The starting design is a 73-residue minibinder that lays two helices against YcfP, a UPF0227 family protein from Escherichia coli O9:H4.

Target sequence: MIIYLHGFDSNSPGNHEKVLQLQFIDPDVRLISYSTRHPKHDMQHLLKEVDKMLQLNVDERPLICGVGLGGYWAERIGFLCDIRQVIFNPNLFPYENMEGKIDRPEEYADIATKCVTNFREKNRDRCLVILSRNDEALNSQRTSEELHHYYEIVWDEEQSHKFKNISPHLQRIKAFKTLG

Starting binder sequence: SKEKQKILEEIEEVWMQIQTVRKANLKVVLELIKHKGKGNYALERKLRAIIRKYKAEHAELMGIIDFLGNLLQ

This is the structural model for those sequences.
């Protein structure tokens, strides 16, 4: 089972294309829809939906994936649900990057400082990070500097922020899902 | 606020307990799958009883999640 979390400005065709690509790894791919605009509500919603999927599934090695804001949530929800994560161009600083885009961006600051503080040491090696060098929306070098102590960083030379084509990385993702 | 931060920490602790119960239940479910349809009905009944116990524990923990979530509103 692979769970997929969309980004802030995603659309149904782009989400469907991501699902189709992930299905080369595992035929059971599940998209979770969430508001992207209500951080505390989105956190509770995502935790409940992921738990429901895990309760009904016998896969010992489920995976959660996400792009952009979906990458932010995939890391945190994956840690709390104790499942491995693959994140593409994650938005690690949504309290900065979502200001002016949503009504209550300060909710991300509350989540960042207290709810899941210092979790990356406990989550060491449980997340695979895939970054676009040409990410037009986020500072991929800053993301790498934040995460490289905890996780493998894989660089992509072709994809934009939305990471439309994950096909070059599918074999690495499959290997990561099936590891020990 | 300080009160909301404490509630968020409690929610995190309960989610970690939910995952402990889930993993224990998954081991029992996989054991049941190995023995299903092989004629050991006593073992199958025992394993199903353990699964029902874990499902009840999960439901109690989800009730605590719902209670704590309402305190954040």
């Amino acid at each position: 089972m692979i769970i997929y979390l969309h980004g802030f400005d995603s659309n149904s065709p782009g989400n469907h294309e991501k699902v189709l690509q992930l299905q080369f790894i595992d035929p059971d791919v599940r998209l979770i829809s969430y508001s992207t605009r209500h951080p505390k509500h989105d956190m509770q919603h995502l935790l409940k939906e992921v738990d429901k999927m895990l309760q009904l599934n016998v896969d010992e090695r489920p995976l959660i994936c996400g792009v952009g804001l979906g990458g932010y949530w995939a890391e945190r929800i994956g840690f709390l649900c104790d499942i491995r994560q693959v994140i593409f161009n994650p938005n690690l600083f949504p309290y900065e990057n979502m200001e002016g885009k949503i009504d209550r961006p300060e909710e991300y600051a509350d989540i960042a400082t207290k709810c899941v503080t210092n979790f990356r040491e406990k989550n060491r090696d449980r997340c695979l990070v895939i970054l676009s060098r040409n990410d037009e929306a986020l500072n991929s070098q800053r993301t790498s500097e934040e995460l490289h102590h905890y996780y493998e960083i894989v660089w992509d030379e072709e994809q934009s922020h939305k990471f439309k084509n994950i096909s070059p990385h599918l074999q690495r993702i499959k290997a990561f899902k099936t590891l020990g | 606020s300080k009160e909301k931060q404490k509630i968020l920490e409690e929610i995190e602790e309960v989610w970690m307990q939910i995952q402990t119960v889930r993993k224990a239940n998954l081991k029992v479910v996989l054991e049941l799958i190995k023995h299903k349809g092989k004629g050991n009905y006593a073992l199958e009944r025992k394993l199903r009883a353990i699964i029902r116990k874990y499902k009840a524990e999960h439901a109690e923990l989800m009730g605590i999640i719902d209670f704590l979530g309402n305190l954040l509103q």

The binder's first helix supplies most of the interface. Its Q5 rests on target K114, E12 on target L80, and W15 across target L47, K48 and D51. Further along, Q19 meets target C81, while R22 lies against target L54 and hydrogen-bonds to the backbone of that same cysteine. Binder K23 forms a salt bridge with target D82, L26 covers target loop residues V58 and E60, and L30 also reaches target E60. From the second helix, H58 hydrogen-bonds to target D51 and leans on target Q55, and D66 pairs with target K48.

All structures and effects here come from comparing computed models of the interface, not from measurement. Substitutions always refer to the binder.

The double substitution K23R/I65Y is predicted to destabilize the complex severely. In the starting design, K23 pairs with target D82, while I65 only grazes target K48. Arginine keeps the positive charge but changes its shape and reach, and tyrosine adds bulk at the margin. The variant has no reliable placement on the target, and the two effects cannot be separated.

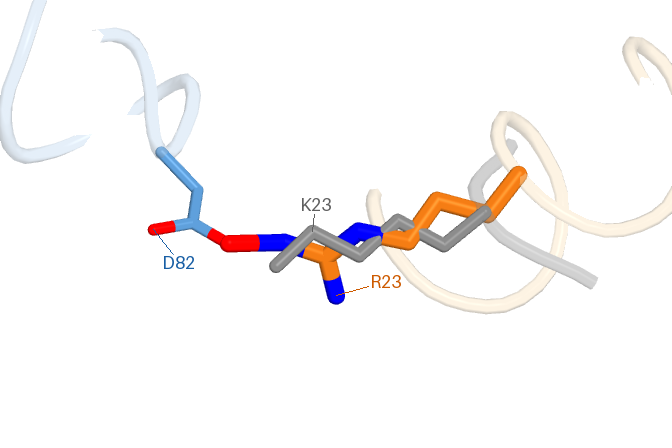
The K23R site beside target D82, with the old side chain in gray, the new one in orange and target residues in blue. Only one of the repeated predictions is pictured each time, with dashes for its possible hydrogen bonds; the text counts only contacts that most of the models share.

With H58R, predicted affinity is far lower than that of the starting design. Histidine hydrogen-bonds to target D51 and lies against both D51 and Q55. Arginine still meets Q55 and makes a salt bridge with D51, which looks favorable on paper. The result suggests that the fit of the compact ring against this target helix is worth more than a charge pair.

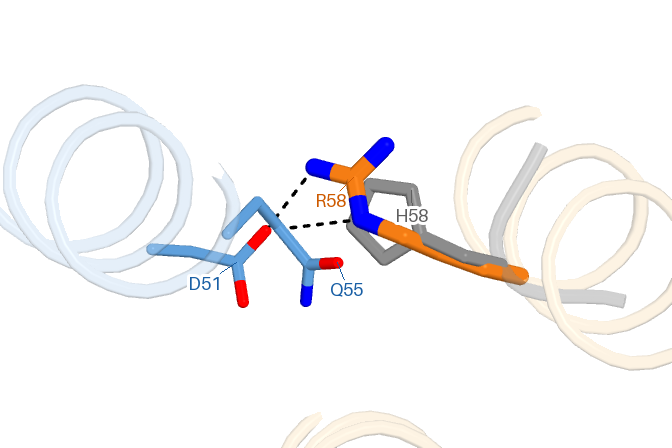
H58R on the second helix, with target D51 and Q55.

R22Y also lowers predicted affinity sharply. Arginine does two jobs here, laying its chain against target L54 and donating a hydrogen bond to the backbone of target C81. A rigid aromatic ring probably cannot reproduce that combination, although the model is too uncertain to show where tyrosine would go.

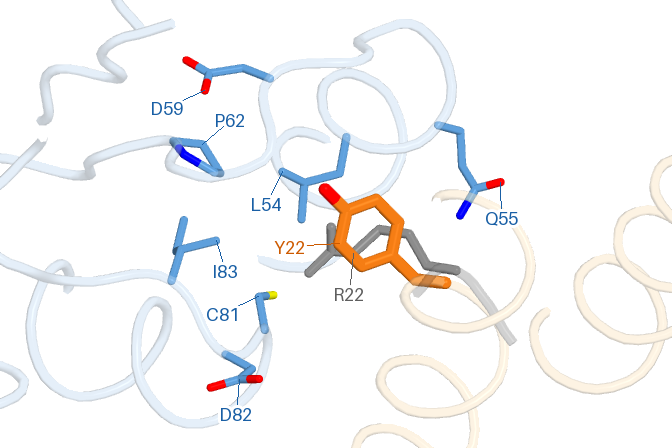
R22Y among target residues including L54, C81 and D82.

Placing leucine on the second helix, as H58L, is predicted to destabilize the complex greatly. Leucine is roughly the size of histidine but cannot hydrogen-bond to target D51, and no dependable binding arrangement emerges. A likely cost is that a carboxylate would be covered without receiving a polar partner.

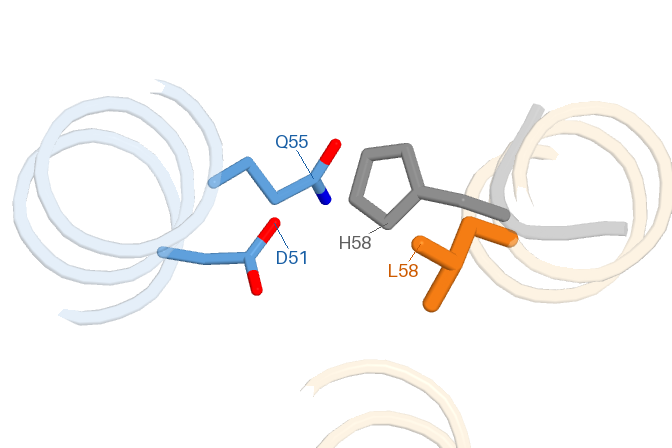
H58L facing target D51 and Q55.

For R22V, predicted affinity again falls far below the starting level. Valine is short and has no side-chain donor for the backbone of target C81, and the binder cannot be placed with confidence. Since neither a large ring nor a small branched group serves, the position appears to need arginine's reach and polar tip.

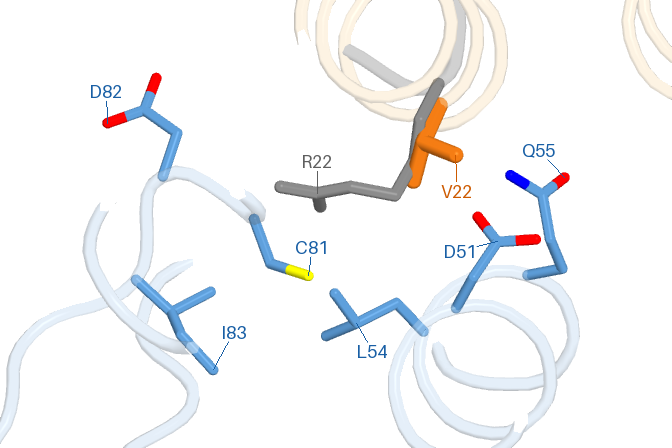
R22V laid onto the earlier design's pose, near target L54, C81 and D82.

Combining H58R/D66E gives lower predicted affinity than the starting design, which remains the best design so far. R58 again bridges to target D51, but E66 makes no lasting contact where aspartate paired with target K48. Elsewhere, binder L8 gains contact with target K114. The penalty is smaller than for H58R alone, so the lost salt bridge may not be essential.

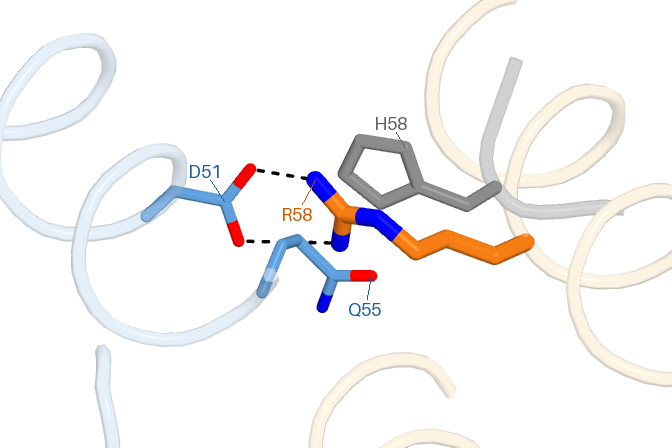
The H58R site of H58R/D66E, with target D51 and Q55.

The pair I11Y/L72E is predicted to stabilize the complex. Isoleucine only brushes target Q44, whereas the larger tyrosine reaches the hydrophobic side chain of target L47. Binder L8 now meets target K114, and binder E12 gains contact with target F79 and a salt bridge with target K122. Position 72 has no persistent contact before or after, making Y11 the more visible explanation, though neither substitution is tested alone. Both are carried forward in the best design so far.

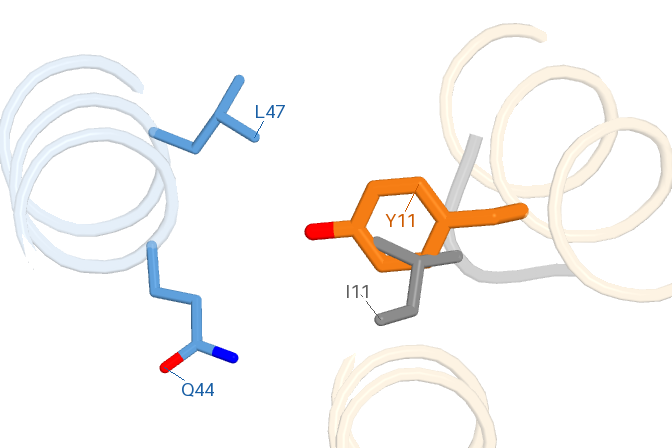
I11Y on the first helix, with target Q44 and L47.

On this new background, H58R makes predicted affinity much lower. Arginine once more replaces the hydrogen bond to target D51 with a salt bridge while staying against target Q55. The preference for histidine thus survives changes elsewhere in the binder, as expected if its origin is local.

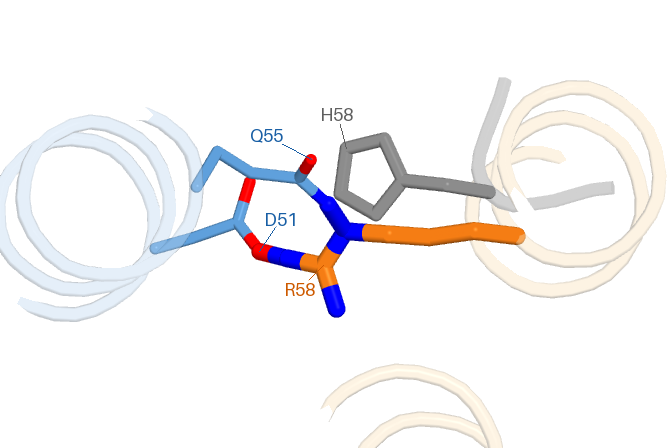
H58R in the I11Y/L72E background, with target D51 and Q55.

Q17M/H58R is predicted to destabilize the complex relative to the best design so far. Position 17 stays out of regular contact, while R58 bridges to target D51 and adds a hydrogen bond to target Q55. However, binder Q19 loses a hydrogen bond to the backbone of target L80, and binder K23 approaches the like charge of target R126. The loss is milder than with H58R alone, but the contacts do not show how methionine would soften it.

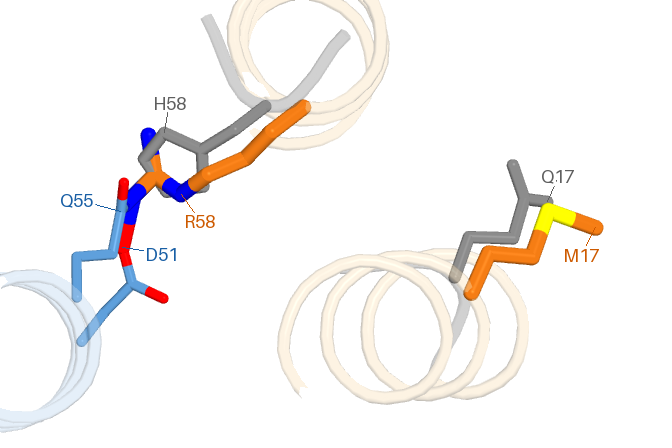
H58R and Q17M, shown with target D51 and Q55.

A large drop in predicted affinity follows K23T. Lysine lies against target D82 and pairs with its charge, whereas threonine is neutral and much shorter. The variant has no trustworthy docked structure, which is consistent with this salt bridge helping to locate the first helix.

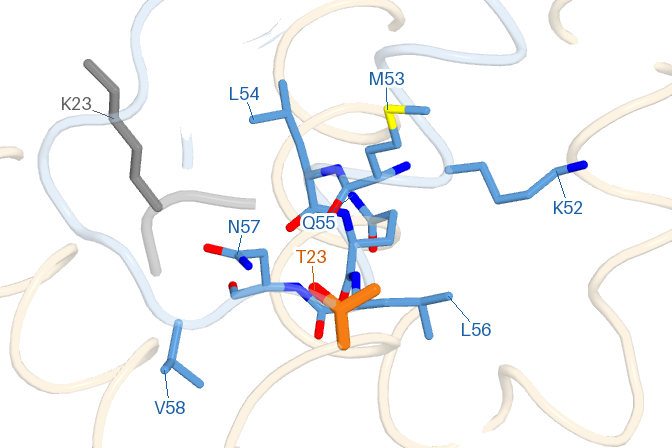
K23T laid onto the earlier design's pose, with target residues K52 through V58.

E57I leaves predicted affinity essentially unchanged and is not retained. Neither glutamate nor isoleucine steadily engages the target, which probably explains why so large a chemical change is tolerated next to binder H58. Binder M62 settles against target D51 without evident benefit.

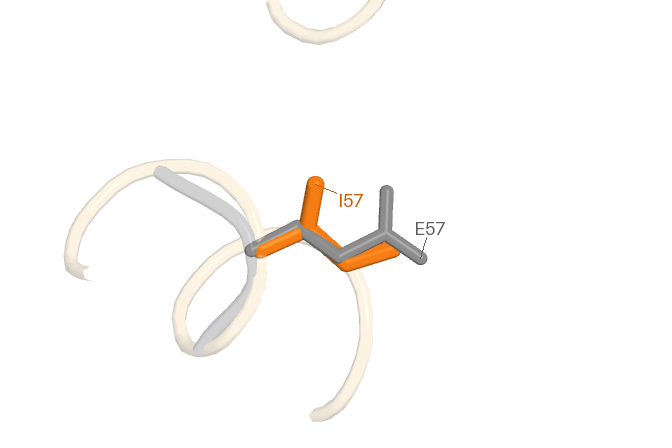
E57I, with no target residue close enough to be drawn.

Together, Y11W/M62R are predicted to destabilize the complex strongly. Y11 had rested on target L47, and M62 had skimmed target K48 and D51. Tryptophan may be too bulky, or arginine may sit badly beside the target's lysine, but without a reliable structure the cause remains open.

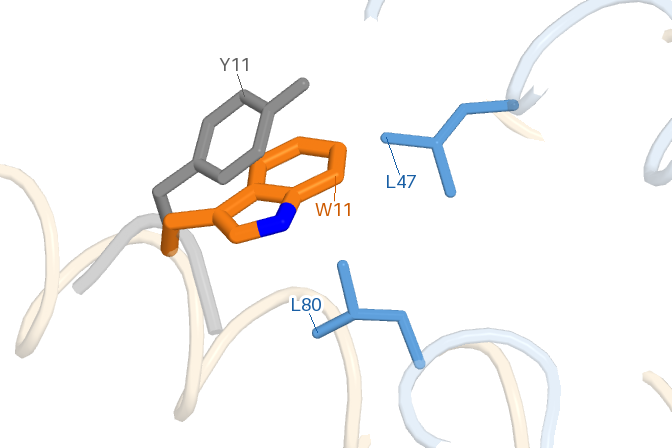
Y11W laid onto the earlier design's pose, with target L47 and L80.

The design carrying Y11E/H58K has far lower predicted affinity. It puts a charge where tyrosine covered target L47, and a flexible amine where histidine hydrogen-bonded to target D51. The binder's placement becomes uncertain, and either substitution could be responsible.

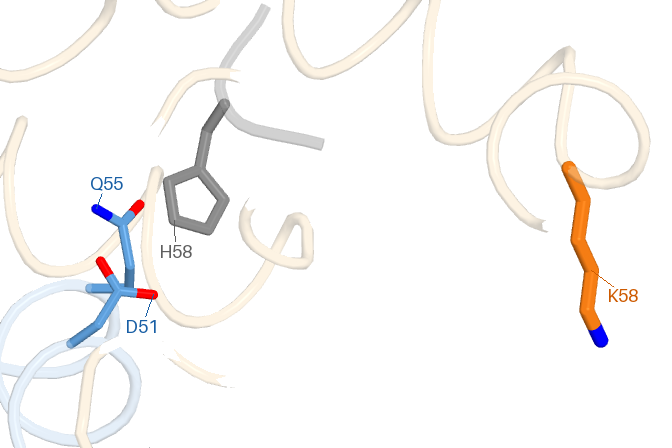
H58K laid onto the earlier design's pose, with target D51 and Q55.

M62L is predicted to destabilize the complex. Methionine lightly touches target K48 and D51, while leucine retains only the glancing contact with D51. Binder E12 gains contact with target V116, and binder H58 a hydrogen bond to target Q55, so the contacts do not readily explain the loss.

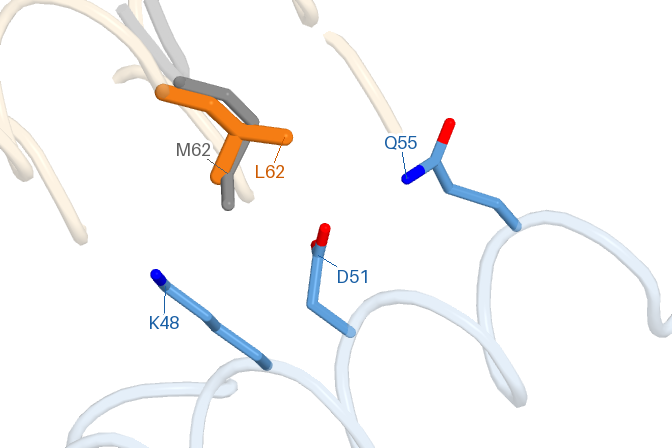
M62L near target K48, D51 and Q55.

With Q19K, predicted affinity is much lower. In the best design so far, glutamine fits against target L80, C81 and D82 and hydrogen-bonds to the L80 backbone. Lysine might seem a good partner for the aspartate, yet no convincing complex forms. Its long, charged chain may be hard to accommodate so close to binder R22 and K23.

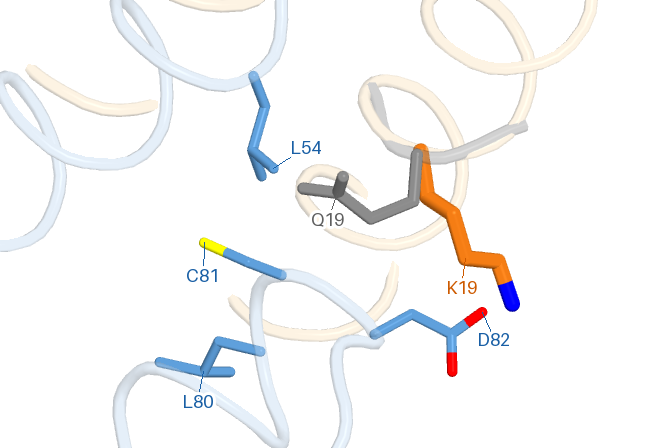
Q19K with target L54, L80, C81 and D82.

At the same position, Q19A makes predicted affinity higher. Alanine gives up the hydrogen bond but still touches target C81. Binder L8 and Y11 gain contact with target M43, and Y11 also with target Q44, while binder E12 loses target F79 and K122. Taken with the lysine result, this suggests a tight spot where a small side chain lets the helix seat better. Q19A joins I11Y/L72E in the best design so far.

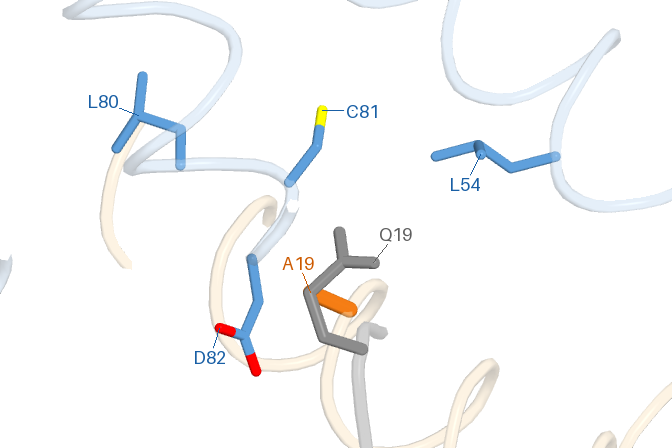
Q19A with target L54, L80, C81 and D82.

Added to that design, L26M is predicted to destabilize the complex greatly. Methionine keeps leucine's contacts with target V58 and E60 and adds D59, but the binder shifts. Its E12 regains target F79 and K122, and its W15 trades target K48 for L80. Meanwhile, binder L8 leaves target M43 and Y11 leaves target Q44. An extra local contact apparently comes at the expense of the fit further along the helix.

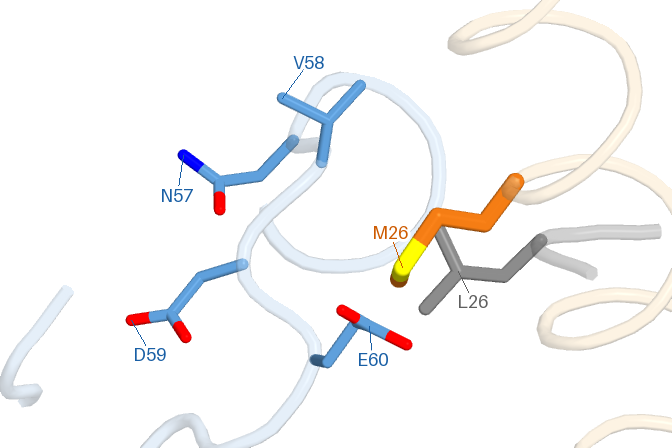
L26M against the target loop from N57 to E60.

W15N/I18H lowers predicted affinity steeply. Tryptophan spreads over target L47, K48 and D51, whereas I18 hardly reaches D51. Asparagine cannot cover the same surface, a plausible reason why the variant lacks a well-defined binding mode, although histidine may contribute too.

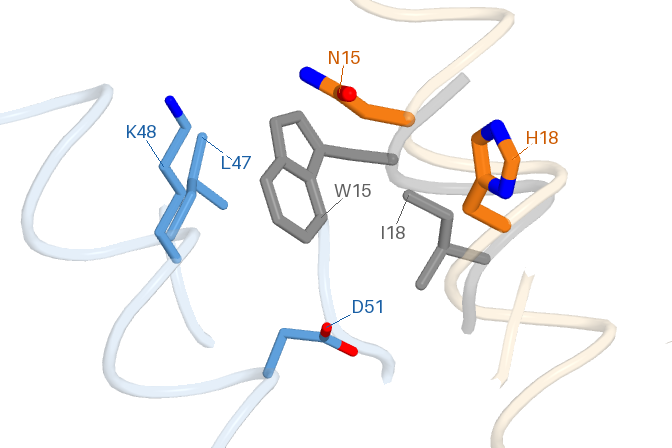
W15N and I18H laid onto the earlier design's pose, with target L47, K48 and D51.

The best design overall is I11Y/Q19A/L72E, with a confidently modelled interface and far higher predicted affinity than the start.

Its sequence: SKEKQKILEEYEEVWMQIATVRKANLKVVLELIKHKGKGNYALERKLRAIIRKYKAEHAELMGIIDFLGNLEQ

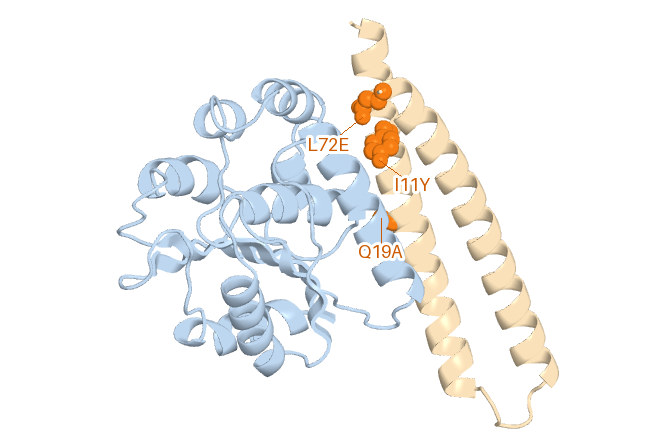
The whole final complex, with the target in pale blue, the binder in pale orange and the side chains of I11Y, Q19A and L72E as orange spheres.

Against this surface of YcfP, the predictions favor a first helix that combines broad packing with well-placed polar groups. Binder L8 and Y11 gather around target M43, E12 and M16 lie on target L80, and the large ring of W15 spans target L47, K48 and D51. The evidence for both aromatic residues comes only from paired substitutions. Single substitutions support a small side chain at binder position 19, arginine at 22 to reach the backbone of target C81, lysine at 23 to pair with target D82, and leucine at 26 against target V58 and E60. On the second helix, they favor histidine at 58 facing target D51 and Q55, and methionine over leucine at 62, while position 57 appears tolerant.

The changes to avoid, by the same predictions, are lysine at binder position 19, tyrosine or valine at 22, a short neutral residue at 23, methionine at 26, and arginine or leucine at 58. A new salt bridge or an extra contact is no assurance of higher predicted affinity here, where the fit of the whole helix seems to matter more.